# Redesigning an antibody Fv against a DUF4926 protein

The target is a DUF4926 domain-containing protein from Alteromonadales.

Target sequence: MKQYSVVKVISLNKKFIYSENSFGSRVPQVGDIGTIVEVYDGAFDIECSDENGVTIWLEVFEPSDGGLELLYI

Starting Fv, numbered sequentially along each chain: VH: QVQLVQSGAEVKKPGSSVKVSCKASGGFTKDDSISWVRQAPGQGLEWMGRIKPYYGLTNYAQKFQGRVTITADKSTSTAYMELSSLRSEDTAVYYCARPALPPPPFRGVFNYWGQGTLVTVSS VL: DIQMTQSPSSVSASVGDRVTITCRASQGIINMLAWYQQTPGKAPKLLIYAASNLESGVPSRFSGSGSGTDFTLTISSLQPEDFATYYCQQNFETPYTFGPGTKVDIK

Modelled complex:
């Protein structure tokens, strides 16, 4: 998986918190499709958007936070 | 409102290390990142790497991998860049820089800059 | 790494002139390009992001255009305070890279 890979959330092991400082409208859910927008040492920054390109959530995923299925690069 | 204040100028010998600080007014949110960009005298700008302070996550330009370490202290709202094994060609002004929120459209775009820190490496 | 080039390397112009600076990326970057102004002894100042969006507080005489690999910064009517060096920068992928700069001198 690399920057701009498209992934599906297949499991969640972390309770993500939606707050006033959160970008978007809700937390990640199993089945969401997102794009890796940044790659860090040991983590991904993933963005899930609706059909109009409006961001639903933007979250950091570390390897322990959940399972991701690569859909395409 | 957003201000980045850097530590003062330094003179260093070849082979030594330098650590430059960058204090961000207003603290760090989970979406904030701090980048370090340098500029040698009379030359252009060179991105060195970044940190997401909330997570402690880093990304370095390959040219600096193994010599640069970027860290942050959330309790003092301060990021640090340490460059080791200094050479004369490392003489430059070192800037910290910060995107505006939200990302997007500002991811990797530098809205706010520190005043710069001159590091001189001489024998 | 994505290499950024700029043309011209320098230009001398009079107050009121239209100045055009070009920037080229070594591969497609969509619209992920920013422009900065830097005066001597100061940090860069963001002018344009996403190729064409004016940063808050930047005068409307500055405009940006382009997509893909070819981008342009235009100053529609040069003012004395516009004496500076201008840099483009791609934010498509790390390492983020800057163009070599274009120096604008006022006659």

Every structure and outcome here is a computed prediction, not a laboratory measurement.

## Step 1: VH Ser29, Asp33 and Ile54

VH takes serine in place of Thr29, aspartate in place of Ser33 and isoleucine in place of Tyr54. None of the old residues touches the target consistently.

Predicted target engagement is comparable to that of the starting design, which remains the incumbent. Asp33 hydrogen-bonds to target Tyr40, apparently to little net effect, while the other two still make no lasting contact.

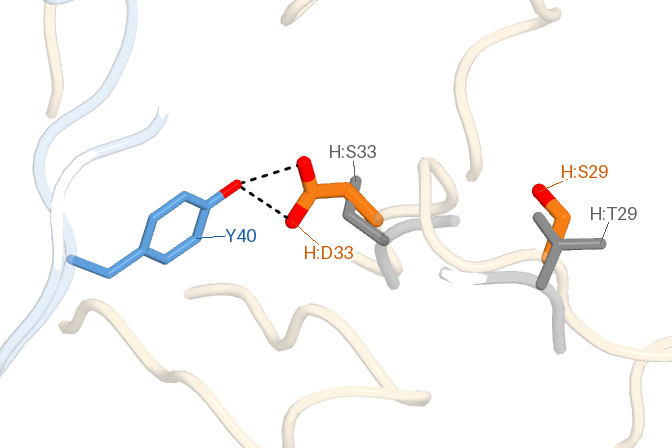
VH Asp33 and Ser29 with target Tyr40, showing old side chains in gray, new ones in orange and target residues in blue. In every panel, a dashed line is a polar contact in that particular model; the description keeps to bonds found in a majority of the models.

## Step 2: VH Phe55 and VL Ile92

Phenylalanine goes in place of VH Tyr55, which rests against target Val60, and isoleucine in place of VL Phe92, which contacts target Tyr4 and makes backbone hydrogen bonds with Gln3 and Tyr4.

The change seems to do nothing to predicted binding. The same contacts persist, suggesting that neither the Tyr55 hydroxyl nor the Phe92 ring is essential.

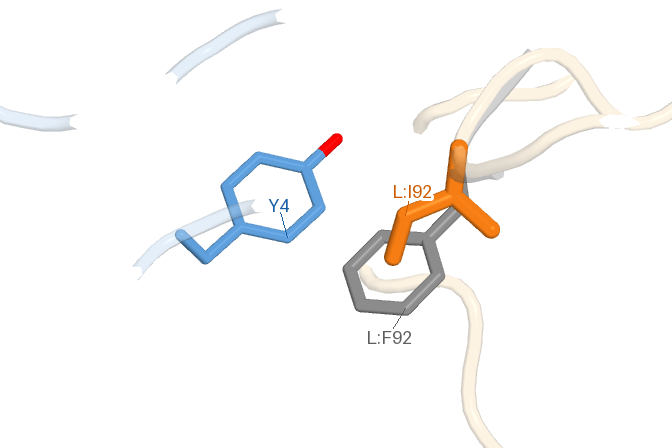
Isoleucine in place of VL Phe92, with target Tyr4.

## Step 3: VH Asn57, Lys59 and Leu107

VH receives asparagine in place of Leu57, lysine in place of Asn59 and leucine in place of Arg107. Leu57 lies against target Tyr40 and Ala43, Asn59 hydrogen-bonds to the backbone of target Val39, and Arg107 touches target Val37 and Glu38.

For this trio, predicted binding is far lower, and the Fv cannot be placed reliably. Disturbing several contacts along one target strand may be responsible.

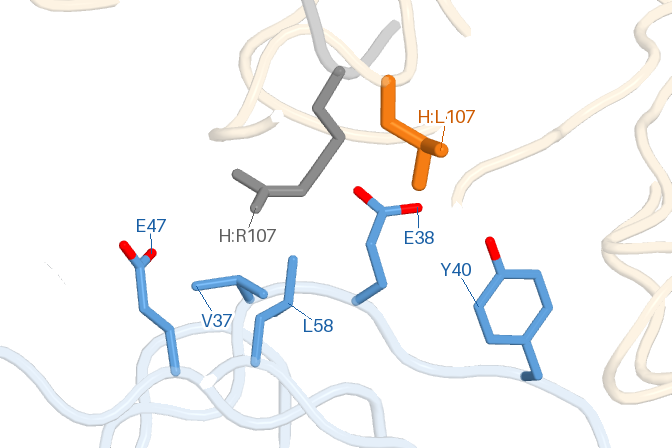
Leucine in place of VH Arg107, overlaid on the incumbent's pose, with target Val37, Glu38 and Tyr40.

## Step 4: VH Leu50 and VL Leu92

Leucine goes in place of both VH Arg50 and VL Phe92. The arginine touches target Tyr40 and forms a salt bridge with Glu38; the phenylalanine meets target Gln3 and Tyr4.

With both installed, the Fv is expected to bind about equally well. Leu50 still touches target Tyr40 and Leu92 keeps its predecessor's contacts, although VH Lys52 leaves target Val60. The Arg50 salt bridge appears dispensable.

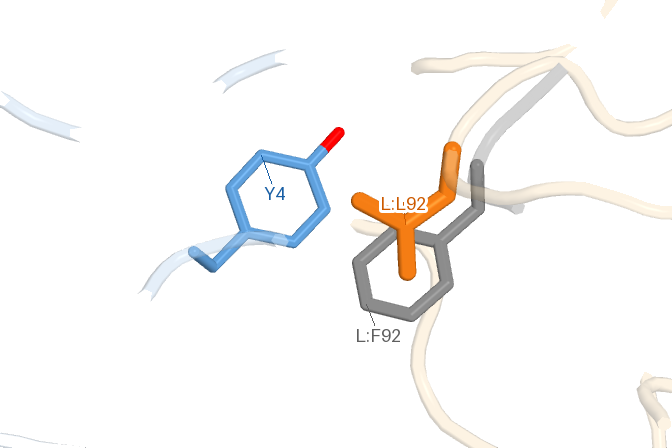
Leucine in place of VL Phe92, with target Tyr4.

## Step 5: VH Tyr59 and Tyr103

Tyrosine goes in place of VH Asn59, which bonds to the target's Val39 backbone, and of VH Pro103, which sits against target Leu58.

Modelled engagement falls below the incumbent's, and no dependable pose emerges. The rings may be hard to accommodate, or the asparagine's hydrogen bond may be missed.

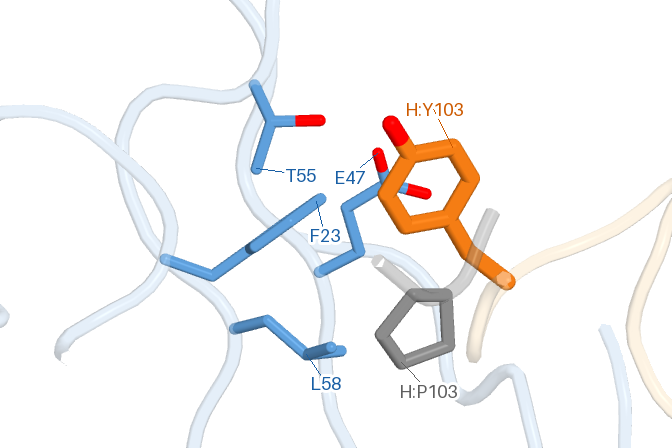
Tyrosine in place of VH Pro103, with target Phe23, Glu47, Thr55 and Leu58.

## Step 6: VH Ile57 and Glu58

Isoleucine goes in place of VH Leu57, the partner of target Tyr40 and Ala43. Glutamate goes in place of VH Thr58, which bonds backbone to backbone with target Asp41.

The pair seems to hurt predicted binding badly, leaving the pose uncertain. Plausibly, glutamate is repelled by Asp41, or isoleucine's branch near the backbone fits poorly.

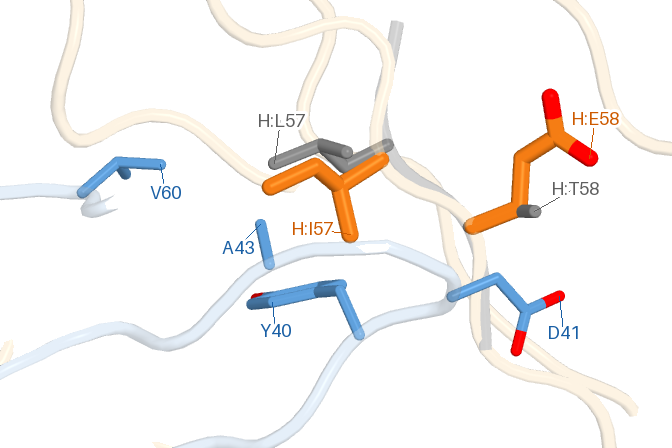
VH Ile57 and Glu58, overlaid on the incumbent's pose, with target Tyr40, Asp41, Ala43 and Val60.

## Step 7: VH Glu107 and VL Ile94

This step puts glutamate in place of VH Arg107, which lies along target Val37 and Glu38, and isoleucine in place of VL Thr94, which grazes target Gln3.

For these replacements, predicted binding is steady. Glu107 touches target Glu38, Ile94 has no regular partner, and VL Tyr96 loses its bond to Glu38. New packing by VH Asn59 on target Tyr40 may compensate, but the contacts do not readily explain why the charge reversal is tolerated.

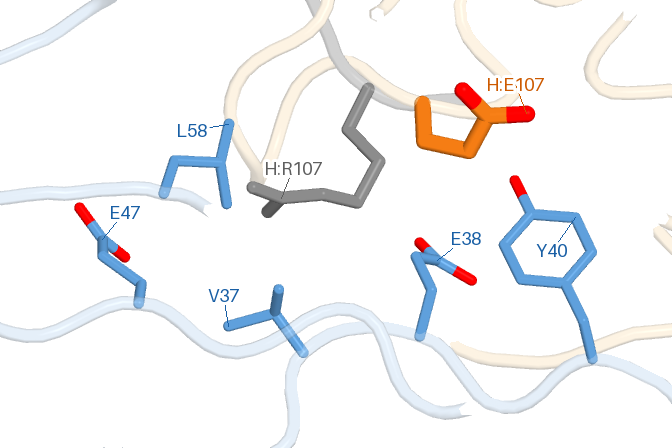
Glutamate in place of VH Arg107, with target Val37, Glu38 and Tyr40.

## Step 8: VH Lys31 and Glu57

VH takes lysine in place of Asp31, which brushes target Asn21 and Phe23, and glutamate in place of Leu57, which contacts target Tyr40 and Ala43.

With these installed, the Fv is predicted to be a far inferior binder, with no trustworthy pose. Putting a charge on a nonpolar contact is a likely cause, though Lys31 may contribute.

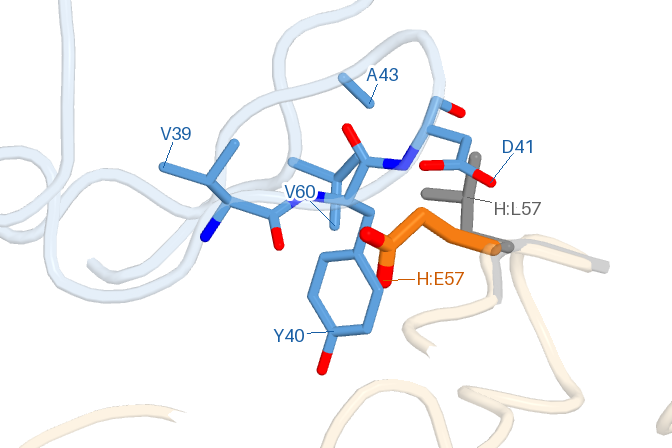
Glutamate in place of VH Leu57, overlaid on the incumbent's pose, with target Tyr40, Asp41 and Ala43.

## Step 9: VH Asp33 and Arg103

Aspartate goes in place of VH Ser33, which has no regular target partner, and arginine in place of VH Pro103, which touches target Leu58.

Predicted engagement improves, and both replacements enter the new incumbent. Arg103 lies against target Phe23 and Glu47, forms a salt bridge with Glu47 and hydrogen-bonds to Thr55. Its reach and charge plausibly help. Asp33 makes no lasting contact here, but an indirect contribution remains possible.

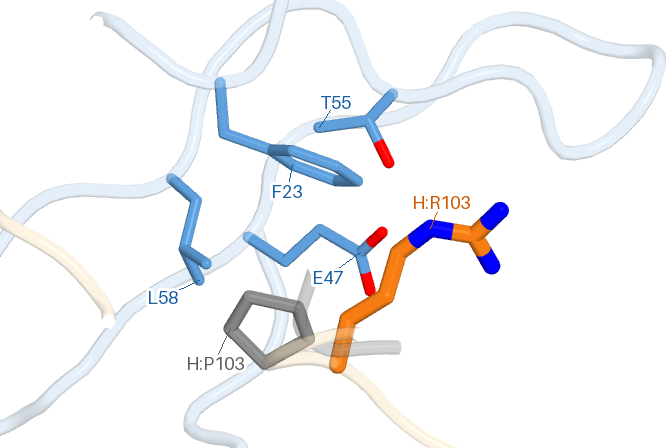
Arginine in place of VH Pro103, with target Phe23, Glu47, Thr55 and Leu58.

## Step 10: VH Phe57 and VL Lys96

Phenylalanine goes in place of VH Leu57, now touching target Tyr40, Ala43 and Val60, and lysine in place of VL Tyr96, now only skimming target Glu38.

The change seems to hurt modelled binding. Phe57 additionally reaches target Glu62 and Lys96 forms a salt bridge with target Glu38, but VH Arg103 loses its hold on target Glu47. The larger ring may shift how the Fv sits.

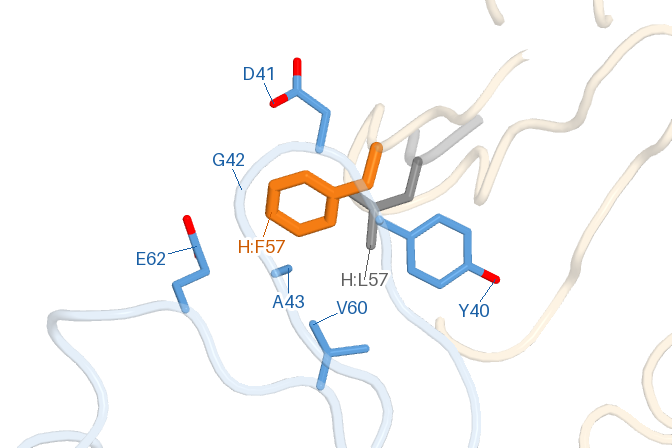
Phenylalanine in place of VH Leu57, with target Tyr40, Ala43, Val60 and Glu62.

## Step 11: VH Glu31 and Val57, VL Trp92

Here glutamate stands in place of VH Asp31, valine in place of VH Leu57 and tryptophan in place of VL Phe92. Asp31 grazes target Phe23 and Leu58, Leu57 spans target Tyr40, Ala43 and Val60, and Phe92 holds target Tyr4.

For this combination, predicted binding is lower. Glu31 engages target Ser22 and Phe23, and Trp92 adds a backbone bond with target Gln3. However, Val57 reaches only Tyr40, and VH Asn59 loses its bond to target Val39. Those losses may outweigh the gains.

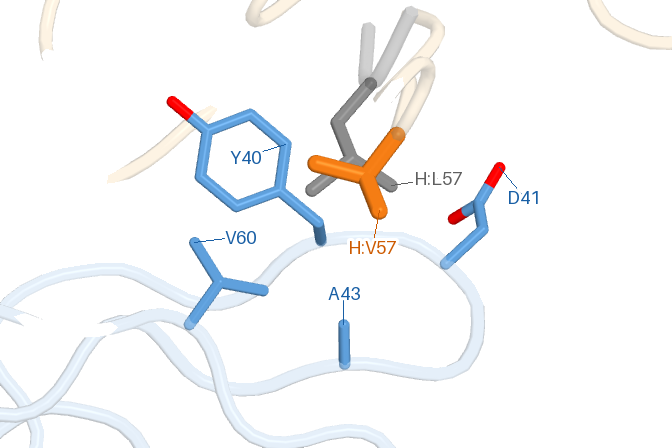
Valine in place of VH Leu57, with target Tyr40, Ala43 and Val60.

## Step 12: VL Ser91 and Leu93

VL receives serine in place of Asn91 and leucine in place of Glu93. The old residues lightly touch target Tyr4 and Gln3, respectively.

With these installed, the Fv is expected to be an inferior binder. Both newcomers remain marginal contacts, while VH Arg103 and Arg107 lose their salt bridges to target Glu47 and Asp45. Arg107 turns to target Tyr4 and Val37, suggesting an indirect effect on CDR-H3.

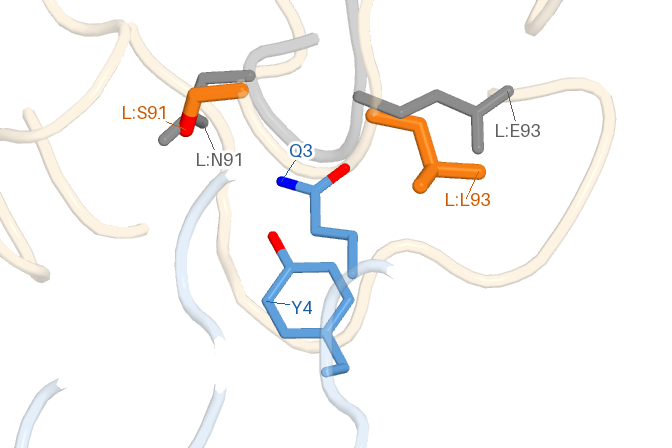
VL Ser91 and Leu93, with target Gln3 and Tyr4.

## Step 13: VH Gln102 and Val107

Glutamine goes in place of VH Pro102, which nestles against target Phe23 and Leu58, and valine in place of VH Arg107, currently paired with target Asp45.

Computed engagement drops sharply, and the pose is unresolved. Losing proline's rigidity and nonpolar contact could explain this, as could losing the salt bridge.

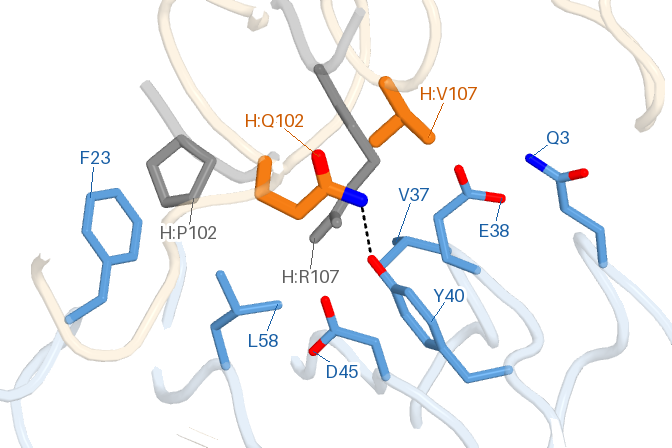
VH Gln102 and Val107, with target Phe23, Val37, Asp45 and Leu58.

## Step 14: VH Tyr31 and Glu99

VH takes tyrosine in place of Asp31, which just reaches target Phe23 and Leu58, and glutamate in place of Pro99, which has no consistent target contact.

The pair seems to help predicted binding, and both are carried forward. Tyr31 settles against target Ser22, Phe23 and Leu58 and hydrogen-bonds to the Phe23 backbone, while VH Asp33 bonds to target Tyr40. An aromatic ring probably suits this largely nonpolar patch, although Glu99, still without a steady partner, could act through loop shape.

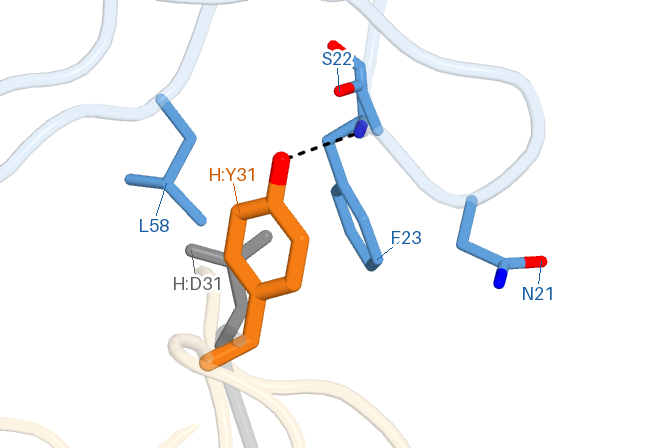
Tyrosine in place of VH Asp31, with target Ser22, Phe23 and Leu58.

## Step 15: VH Gly101 and Leu103, VL Lys96

Glycine goes in place of VH Leu101, leucine in place of VH Arg103 and lysine in place of VL Tyr96. Leu101 brushes target Phe23, Arg103 contacts target Phe23, Glu47 and Thr55, and Tyr96 skims target Glu38.

For this set, predicted binding is higher, and all three join the incumbent. Leu103 fits against target Phe23, Glu47 and Leu58, while Gly101 makes no lasting contact. Lys96 forms a salt bridge with target Glu38, and VL Thr94 gains hydrogen bonds to target Gln3 and Glu38. Nonpolar packing and charge pairing may both help, though step 10 shows that Lys96 does not guarantee a gain.

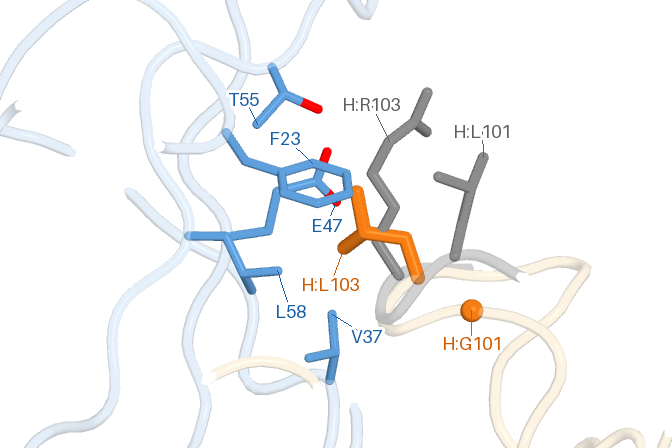
VH Gly101 and Leu103, with target Phe23, Glu47 and Leu58.

## Step 16: VH Arg31 and Asp55

Arginine goes in place of VH Tyr31, which covers target Ser22, Phe23 and Leu58, and aspartate in place of VH Tyr55, which rests on target Val60.

With these installed, the Fv is predicted to bind far more weakly, so the incumbent stays. Arg31 bonds to the target's Ser22 backbone and touches Phe23 but misses Leu58, while Asp55 hardly reaches Val60. Both replacements trade a ring for a charge at a nonpolar contact, a likely source of the loss.

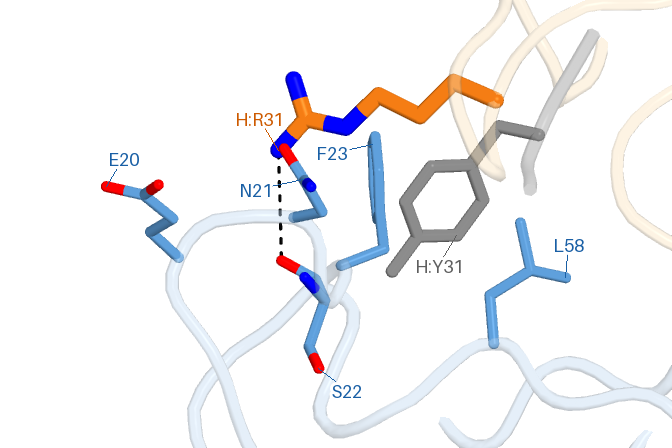
Arginine in place of VH Tyr31, with target Ser22, Phe23 and Leu58.

## The final design

The best design comes from step 15, with a confidently modelled interface and far better predicted binding than the start. It carries VH Tyr31, Asp33, Glu99, Gly101 and Leu103, plus VL Lys96.

Final sequence: VH: QVQLVQSGAEVKKPGSSVKVSCKASGGFTKYDDISWVRQAPGQGLEWMGRIKPYYGLTNYAQKFQGRVTITADKSTSTAYMELSSLRSEDTAVYYCAREAGPLPPFRGVFNYWGQGTLVTVSS VL: DIQMTQSPSSVSASVGDRVTITCRASQGIINMLAWYQQTPGKAPKLLIYAASNLESGVPSRFSGSGSGTDFTLTISSLQPEDFATYYCQQNFETPKTFGPGTKVDIK

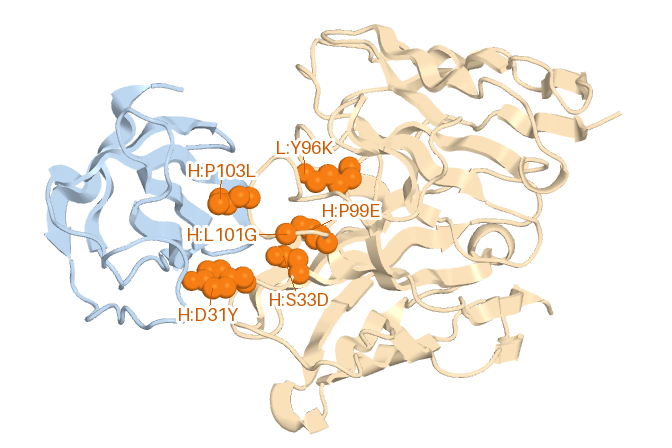
The final complex, with the target in pale blue, the Fv in pale orange and side chains that differ from the start as orange spheres.

## What this target wants

The predictions favor covering target Phe23 and Leu58 with aromatic or nonpolar side chains, here VH Tyr31, Pro102 and Leu103. They also favor a ring at VH 55 against target Val60 and leucine at VH 57 against target Tyr40 and Ala43. Every step that replaces Leu57 loses ground, although each includes other changes.

Around these patches, positive side chains meet the target's acids: VH Lys30 pairs with Glu59, VH Lys52 and Arg107 with Asp45, and VH Arg50 and VL Lys96 with Glu38. Not all appear essential, since each arginine is replaced once without predicted cost. Hydrogen bonds from VH Asp33, Thr58 and Asn59 line target residues 39 to 41, while VL 92 accepts phenylalanine, leucine or isoleucine against target Tyr4.

The predictions argue against combinations that reshape VH 57 to 59, put a positive charge at VH 31 or an acid at VH 55, or remove VH Pro102 and Arg107 together. Above all, they favor adding packing around target Phe23 while keeping the hold on Tyr40 and its neighbors.